Researcher: An aspartate sits in a loop of the target, beside a run of nonpolar side chains. The target is a VOC domain-containing protein from Bacteroidota, with this sequence: MKIHTVKLETPALSQVTDFYRLLGLEVITAEAGKTHVRIGSSWLVFSEKPSTTGIYHFAFNIPCNHIREGMAWLERAGIVLIANEKGENQIDFPNWNAEATYFFDPAGNIVELIARRDLQNESEQSFGPDSLLEISEIGIVTDDVPAWNARAETEFGIPPFNKQKPAADFSALGSDMGLFIVVSEGRKWFLTDIPAGKAPLEVSFENDRGEVFDIKI

The starting minibinder is: MTVDEVLEEFLKKANKTLQTIFLSLKNFFLRAPKTTDAEAFKKFMDSREKIFKSRGNLSGLFKGN

Structure prediction before any mutation:
């Protein structure tokens, strides 16, 4: 799967706009009440909604050799990385052949940089804003994970991720290029005490057959 | 009060996850192109706390009343 656009709501539009701009990302504010952030070949779009109740999880792919450079880049920007119980900020996913680091944006969204070795996308360029290659993951919150998995496969042609065993409360759907991270409502987001909550979400994506979908969740 | 003294008041109310969010908000506030006085920081943090307490998945991260 390739994620083209993720559209989400925020009560903190000016703050998220300034945050992603401070990271040096391309930020477009031409449309009133919206901010478009380029993530390589993907777009992250915030709409201002003072009454929104949810927070989101999304991830960005980086060059597979640059997890430490990505962490240093975030820390130079003043970003506090989320640590596990051992105090580690660099998180290993051996089953995915990947490493990641997590942080919060000013709206409390859970943001991730992930280096996936099976993409074989090594870079010799210095790590910077252009090192964010695409949206790698978008969190989907549902009260029926198996039903959502079945819908994704039958309606959109998005199969289970071949590196993740599905569970009743958690699944990953797609490939290293892009995943839906499907979780039960109330399940804690990884590395945090934040319960997953439903929130308005729109995703434009492409399956492995090149078919394009635009869904509201 | 200083920015760090204001921050400590918010950290006392928060679990580990929310403490990380509040630390990130301080660092973000101090890097923004504006004055860094403690009163402005408190107003910023009060606004964030109100949103987090009133809505969804962050309200449970505050230590009990």
């Amino acid at each position: 799967m390739k994620i083209h656009t993720v559209k989400l709501e925020t009560p903190a539009l000016s703050q998220v706009t300034d945050f992603y701009r401070l990271l040096g990302l391309e930020v477009i504010t031409a449309e009133a009440g919206k901010t478009h952030v380029r993530i390589g070949s993907s777009w992250l779009v915030f709409s201002e909604k003072p009454s929104t109740t949810g927070i989101y999880h999304f991830a960005f792919n980086i060059p597979c050799n640059h997890i430490r450079e990505g962490m240093a880049w975030l820390e130079r920007a003043g970003i506090v990385l989320i640590a596990n119980e051992k105090g580690e900020n660099q998180i290993d996913f051996p089953n995915w052949n990947a490493e990641a680091t997590y942080f919060f944006d000013p709206a409390g969204n859970i943001v991730e940089l992930i280096a996936r070795r099976d993409l074989q996308n090594e870079s010799e360029q210095s790590f910077g804003p252009d090192s964010l290659l695409e949206i790698s993951e978008i969190g989907i919150v549902t009260d029926d994970v198996p039903a959502w998995n079945a819908r994704a496969e039958t309606e959109f042609g998005i199969p289970p991720f071949n590196k993740q065993k599905p569970a009743a409360d958690f699944s990953a759907l797609g490939s290293d290029m892009g995943l839906f991270i499907v979780v039960s409502e109330g399940r804690k987001w990884f590395l945090t005490d934040i319960p997953a909550g439903k929130a308005p979400l729109e995703v434009s994506f492409e399956n492995d057959r090149g078919e394009v979908f635009d869904i509201k969740i | 009060m200083t920015v760090d003294e204001v921050l400590e008041e918010f950290l006392k109310k928060a679990n580990k996850t929310l403490q990380t969010i509040f630390l990130s908000l301080k660092n973000f506030f101090l890097r923004a192109p504006k004055t860094t006085d403690a009163e402005a920081f408190k107003k910023f943090m009060d606004s964030r706390e109100k949103i987090f307490k009133s809505r969804g998945n962050l309200s449970g991260l505050f230590k009990g009343n």

How do they meet?

Modeller: The structures and binding changes here all come from computation, with nothing measured. That aspartate, the target's D193, hydrogen-bonds to binder N15 and T17. Along the binder's second helix, T20 and I21 rest on target F104, while F28 nestles among target Q15, D18, F19, L22 and P106. The binder's closing loop lies against target I55 and I194.

Researcher: Comparing each candidate with the best design so far, what is predicted for R48K, in the binder's third helix?

Modeller: Probably stronger engagement. Arginine only grazes target P11, A12 and P106, whereas lysine hydrogen-bonds to target Q15 and the P106 backbone. Its compact amine may fit where the broad guanidinium does not. R48K is carried forward.

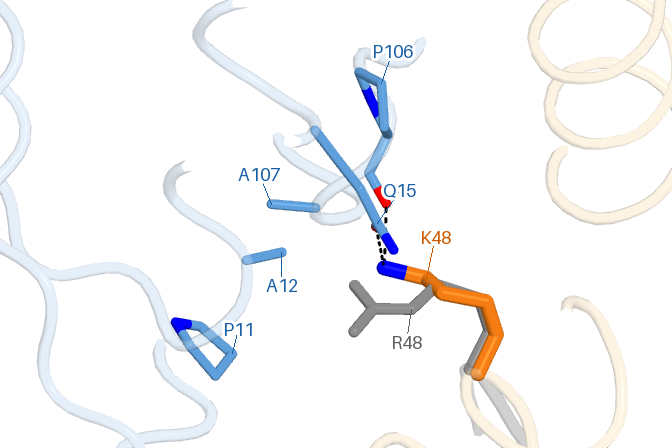
R48K beside target Q15 and P106, with the old side chain gray, the new one orange and target residues blue. Throughout, dashed lines are the polar contacts of just the one model drawn; the text follows the consensus of the predictions, so the two can differ.

Researcher: Does binding rise after F44R, G56A and N57E?

Modeller: No, it is predicted to fall sharply, with no reliable bound arrangement. Binder F44 and G56 touched the target only lightly, but loop residue N57 lay on target I55 and I194 and bonded to the P195 backbone. A charge may suit that nonpolar patch poorly, though any of these mutations could be responsible.

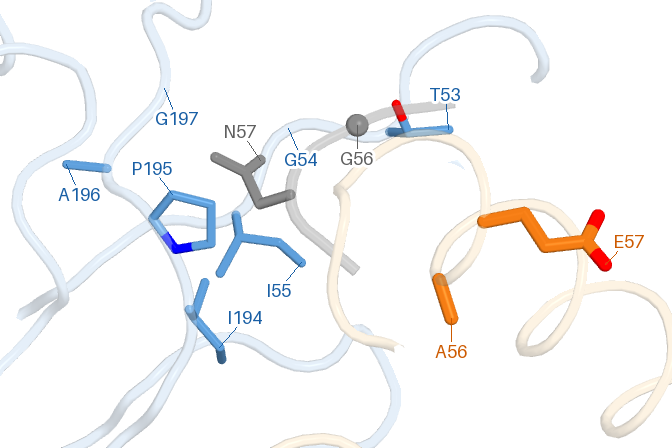
N57E and G56A, overlaid on the earlier design's pose, near target T53, I55, I194 and P195.

Researcher: Is binding enhanced by I51M, in the third helix?

Modeller: No, it is essentially unaltered in the prediction. Isoleucine skims target P11, and the longer methionine settles against both P11 and A12. That extra contact brings no clear benefit, so isoleucine stays.

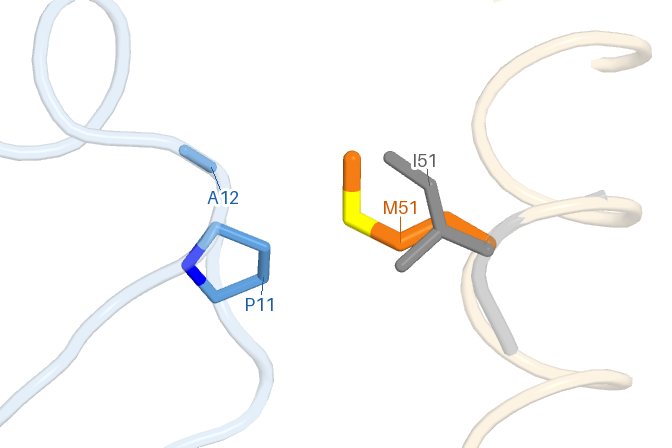
I51M beside target P11 and A12.

Researcher: If S24T and N57L were the only differences, would binding remain the same?

Modeller: No, it is expected to decrease. In the second helix, T24 adds a hydrogen bond to the target's V80 backbone. Binder L57 touches target I55 and G197 but gives up I194 and the P195 bond, which a leucine side chain cannot make. Binder T17 also shifts from target T192 toward F104. The losses may outweigh the gains.

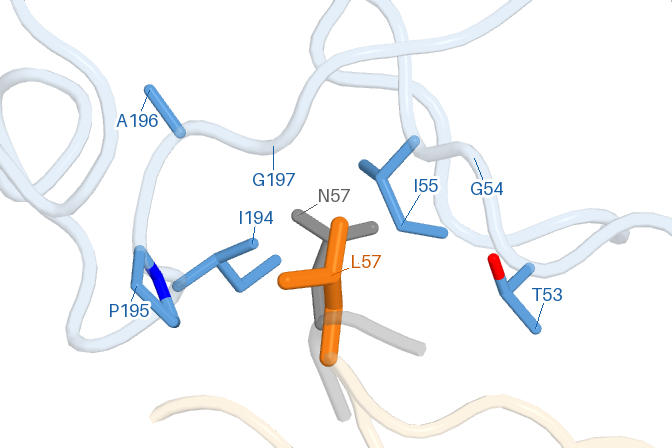
N57L among target I55, I194, P195 and G197.

Researcher: With F44M, S54T and N57D swapped in, does the binder hold on differently?

Modeller: Yes, its predicted hold is much weaker. Binder M44 grazes target Q15 as phenylalanine did, and T54 gains a backbone bond to target T52. Binder D57 moves toward target G54 and I55, leaving I194 and P195, while F28 loses target Q15. An acid at 57 is again suspect, but is not isolated.

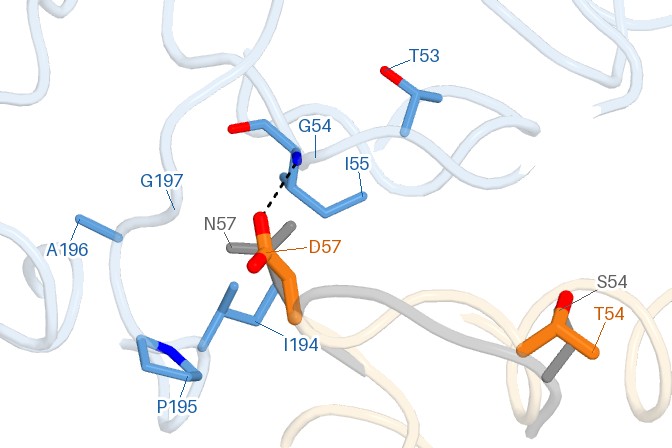
N57D and S54T near target T53, G54, I55 and P195.

Researcher: Does T20Q undermine what the best design so far does well?

Modeller: Yes, predicted binding drops. Both side chains lie against target F104, so the contacts do not explain it. Perhaps compact threonine suits the aromatic surface better than a long, flexible amide.

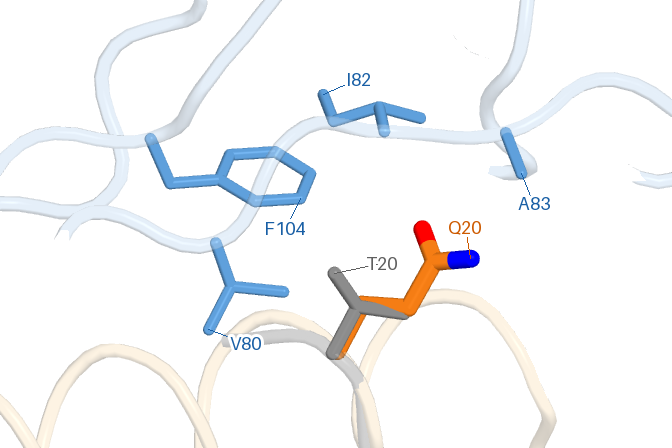
T20Q near target V80, I82 and F104.

Researcher: What should I21T, N27H and R55F do to engagement?

Modeller: Probably weaken it greatly, as no dependable complex emerges. Binder I21 covered target F104, N27 bonded to the target's G78 backbone, and R55 rested on target T53. Threonine offers less nonpolar surface and the new rings change the shape, but the damage cannot be apportioned.

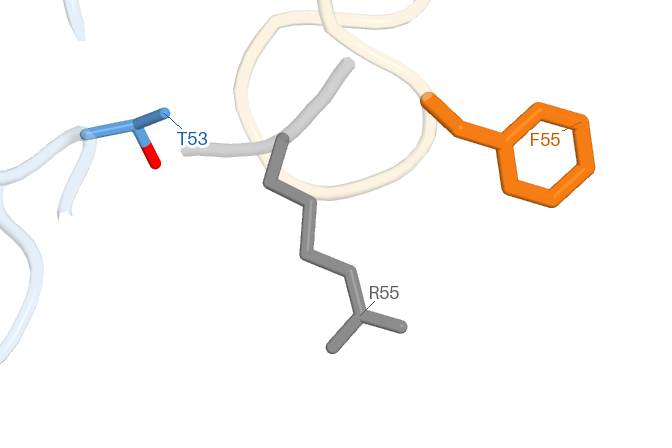
R55F, overlaid on the earlier design's pose, beside target T53.

Researcher: Does binding go up after L23F and L58Y?

Modeller: No, the prediction falls steeply and gives no trustworthy placement. Binder L23 brushed target V80, and L58, in the closing loop, fitted against target I55 and I194. Either aromatic replacement may be too bulky.

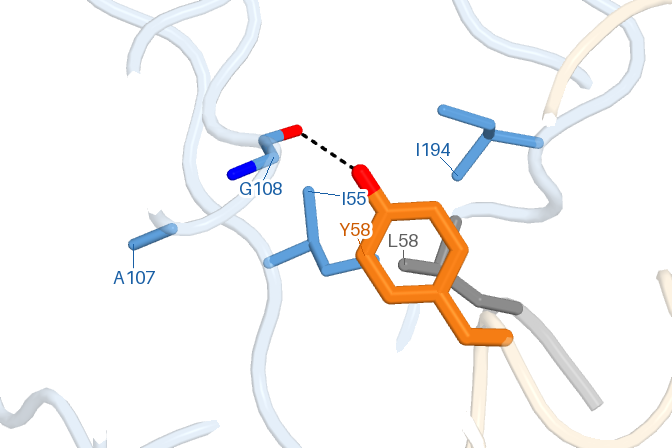
L58Y near target I55, A107, G108 and I194.

Researcher: Do R31A and N57S enhance binding?

Modeller: Yes, modelled binding is enhanced. Binder A31, in the second helix, loses arginine's bond to the target's A77 backbone and only skims L22 and A77. Binder S57 rests on target P195, without asparagine's bond. Thinner contacts do not explain the gain, and neither mutation can take sole credit. Both are carried forward.

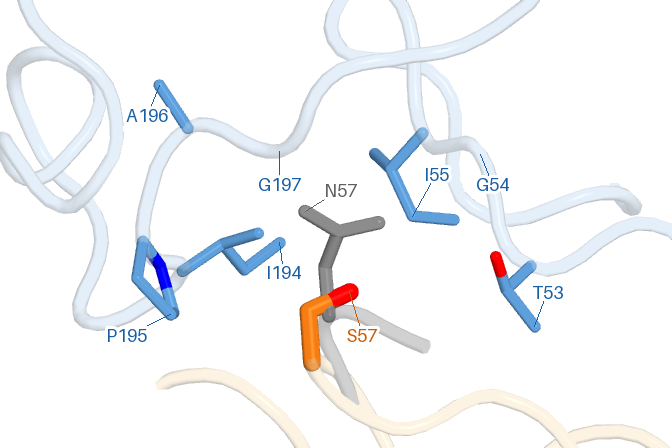
N57S near target I55, I194 and P195.

Researcher: Would binding stay the same with A31R and I51M?

Modeller: No, it is predicted to decrease. Binder R31 regains its bond to the target's A77 backbone, and M51 touches target P11 as isoleucine did. However, binder F28 loses target L22, and binder R55 loses target I55. Since I51M was neutral earlier, suspicion leans toward arginine, although the background has changed.

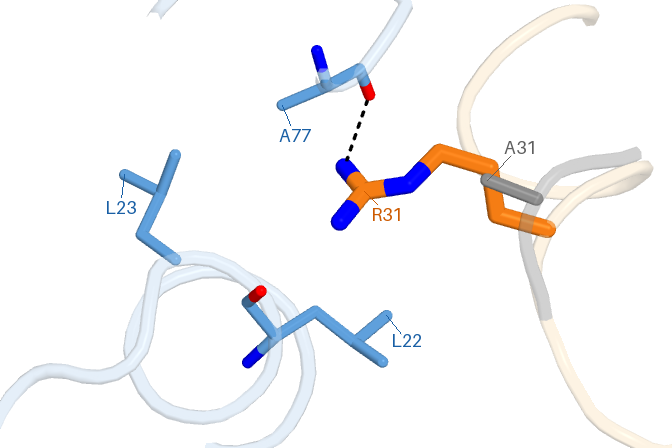
A31R near target L22, L23 and A77.

Researcher: Does the binder hold on differently with A31R and G56P?

Modeller: Yes, it loses hold in the prediction. Binder R31 again bonds to target A77. Proline presses on target T53, which glycine only grazed, while binder S57 slides from target P195 to I55. Proline's rigidity may reshape the loop, but its effect cannot be separated from arginine's.

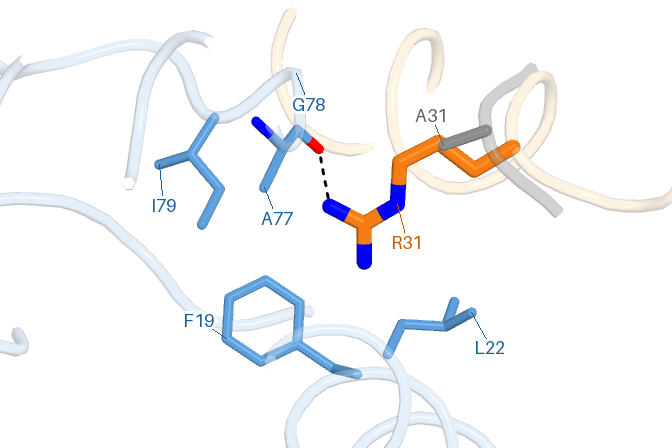
A31R near target L22, A77 and G78.

Researcher: Do A31R, P33F and A40K undermine the best design so far?

Modeller: No, they are predicted to build on it. Binder R31 now bonds to the backbone of target L22 and lies against L22 and A77, although binder F28 and R55 shed some contacts. Positions 33 and 40, in the second and third helices, make no lasting target contact before or after. Replacing proline might alter the helix and reposition arginine, but that is inference. All three mutations are kept.

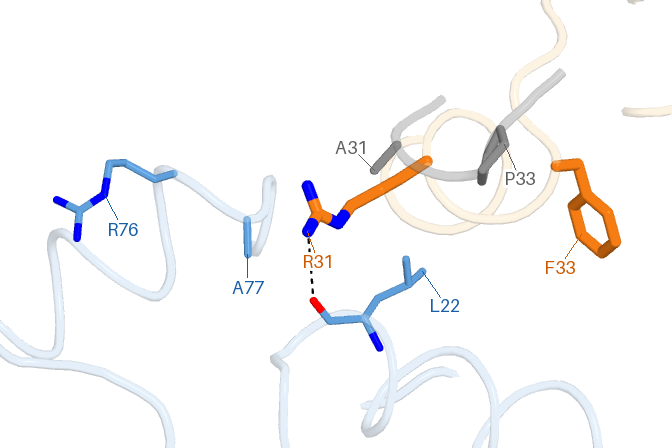
A31R and P33F, with target L22, R76 and A77.

Researcher: What is the likely consequence of K48D?

Modeller: Probably weaker engagement. Aspartate still hydrogen-bonds to target Q15, but loses lysine's packing there and its bond to the P106 backbone. A short carboxylate cannot donate to a backbone carbonyl, which plausibly matters. A new bond from binder R55 to target A107 does not compensate.

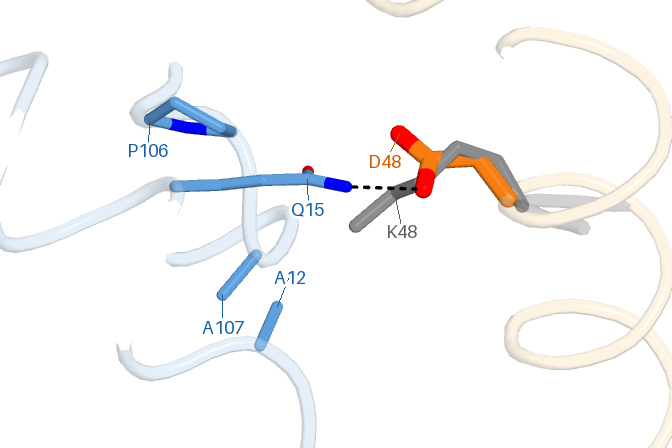
K48D near target Q15, P106 and A107.

Researcher: Does binding rise after L23I and G56T?

Modeller: No, predicted binding stays flat. Binder I23 touches target V80 more lightly than leucine does, and T56 grazes target T53 just as glycine does. These modest changes seem tolerated together, but are not kept.

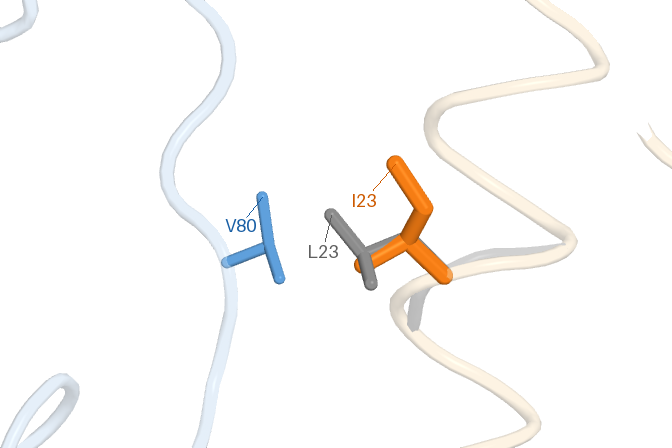
L23I beside target V80.

Researcher: Is binding enhanced by N15R and S57I?

Modeller: No, it is computed to be about the same. Binder R15 loses asparagine's bond to target D193 without forming a lasting salt bridge, and binder T17 stops packing there. Binder I57 trades serine's bond to target P195 for nonpolar contact across I55, I194 and P195. Gains and losses may cancel, and neither mutation is retained.

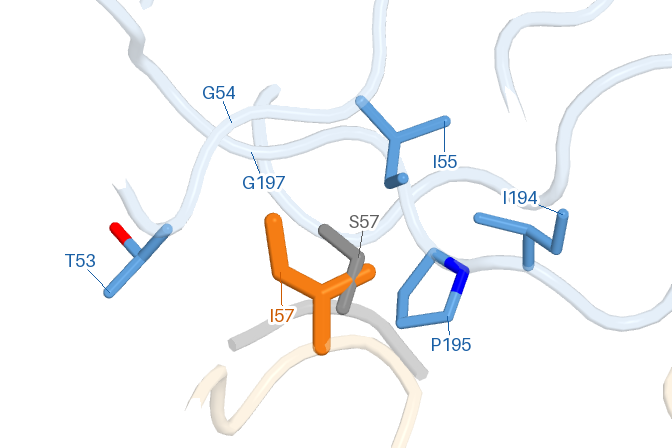
S57I against target I55, I194 and P195.

Researcher: Would L23N, F28E and F44Y leave binding unchanged?

Modeller: No, a large decrease is predicted, with no credible docked arrangement. Binder L23 covered target V80, F44 brushed target Q15, and F28 sat among target Q15, D18, F19 and P106. Replacing that ring with an acid beside D18 is a likely culprit, though the other mutations may contribute.

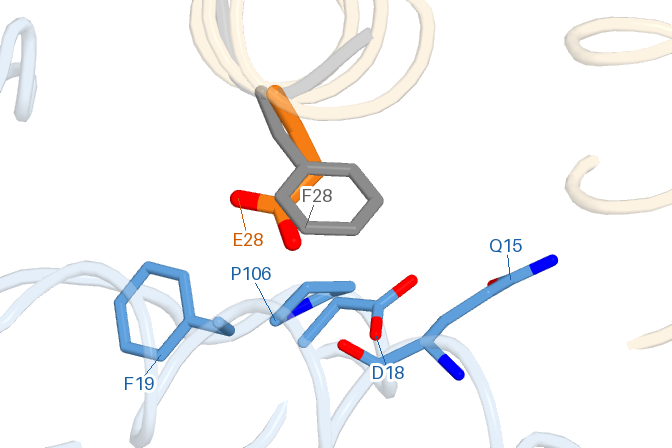
F28E, overlaid on the earlier design's pose, among target Q15, D18, F19 and P106.

Researcher: Does F52H, in the third helix, change the binder's hold?

Modeller: Yes, the modelled hold loosens. Phenylalanine skims target P106 and A107, whereas histidine skims G108. Binder R55 gains contacts, but T17 loses its packing on target D193 and S57 its bond to target P195. The nonpolar ring may help position the rest of the interface.

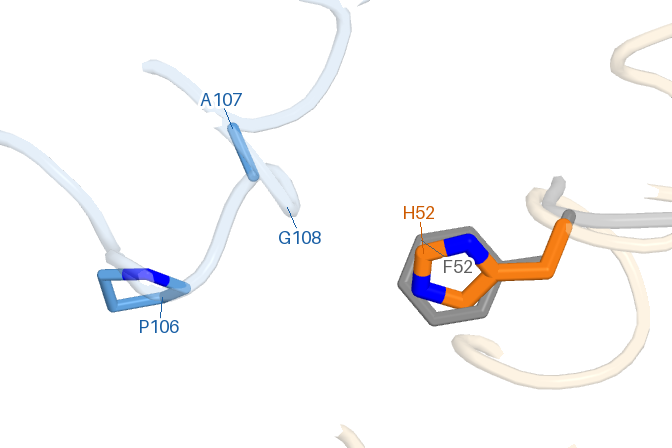
F52H near target P106, A107 and G108.

Researcher: Which design is best overall?

Modeller: The one carrying P33F, A40K, R48K and N57S, with arginine restored at 31. It has a confidently modelled interface and far better predicted binding than the start. Its sequence is: MTVDEVLEEFLKKANKTLQTIFLSLKNFFLRAFKTTDAEKFKKFMDSKEKIFKSRGSLSGLFKGN

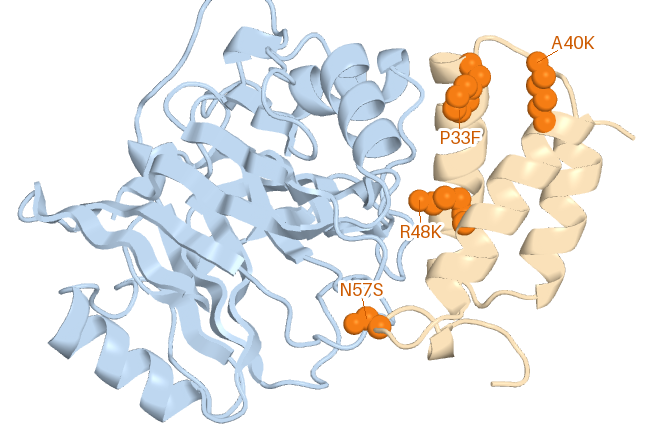
The final complex, target pale blue and binder pale orange, with side chains that differ from the start as orange spheres.

Researcher: What does this target want from a binder?

Modeller: The predictions favor nonpolar contact edged with well-placed hydrogen bonds. The binder's second helix carries much of it: T17 at target D193, T20 and I21 on target F104, N27 at target G78, and aromatic F28 beside target F19 and P106. Binder L58 covers target I55 and I194.

Single mutations support lysine at binder position 48, reaching target Q15 and the P106 backbone, along with threonine at 20 and phenylalanine at 52. Serine at 57 is supported only in combination, and arginine at 31 seems to depend on its surroundings.

The predictions argue against aspartate at 48, glutamine at 20 and histidine at 52. Less certainly, because those mutations came with others, they disfavor acids at 28 or 57 and bulky rings at 23 or 58.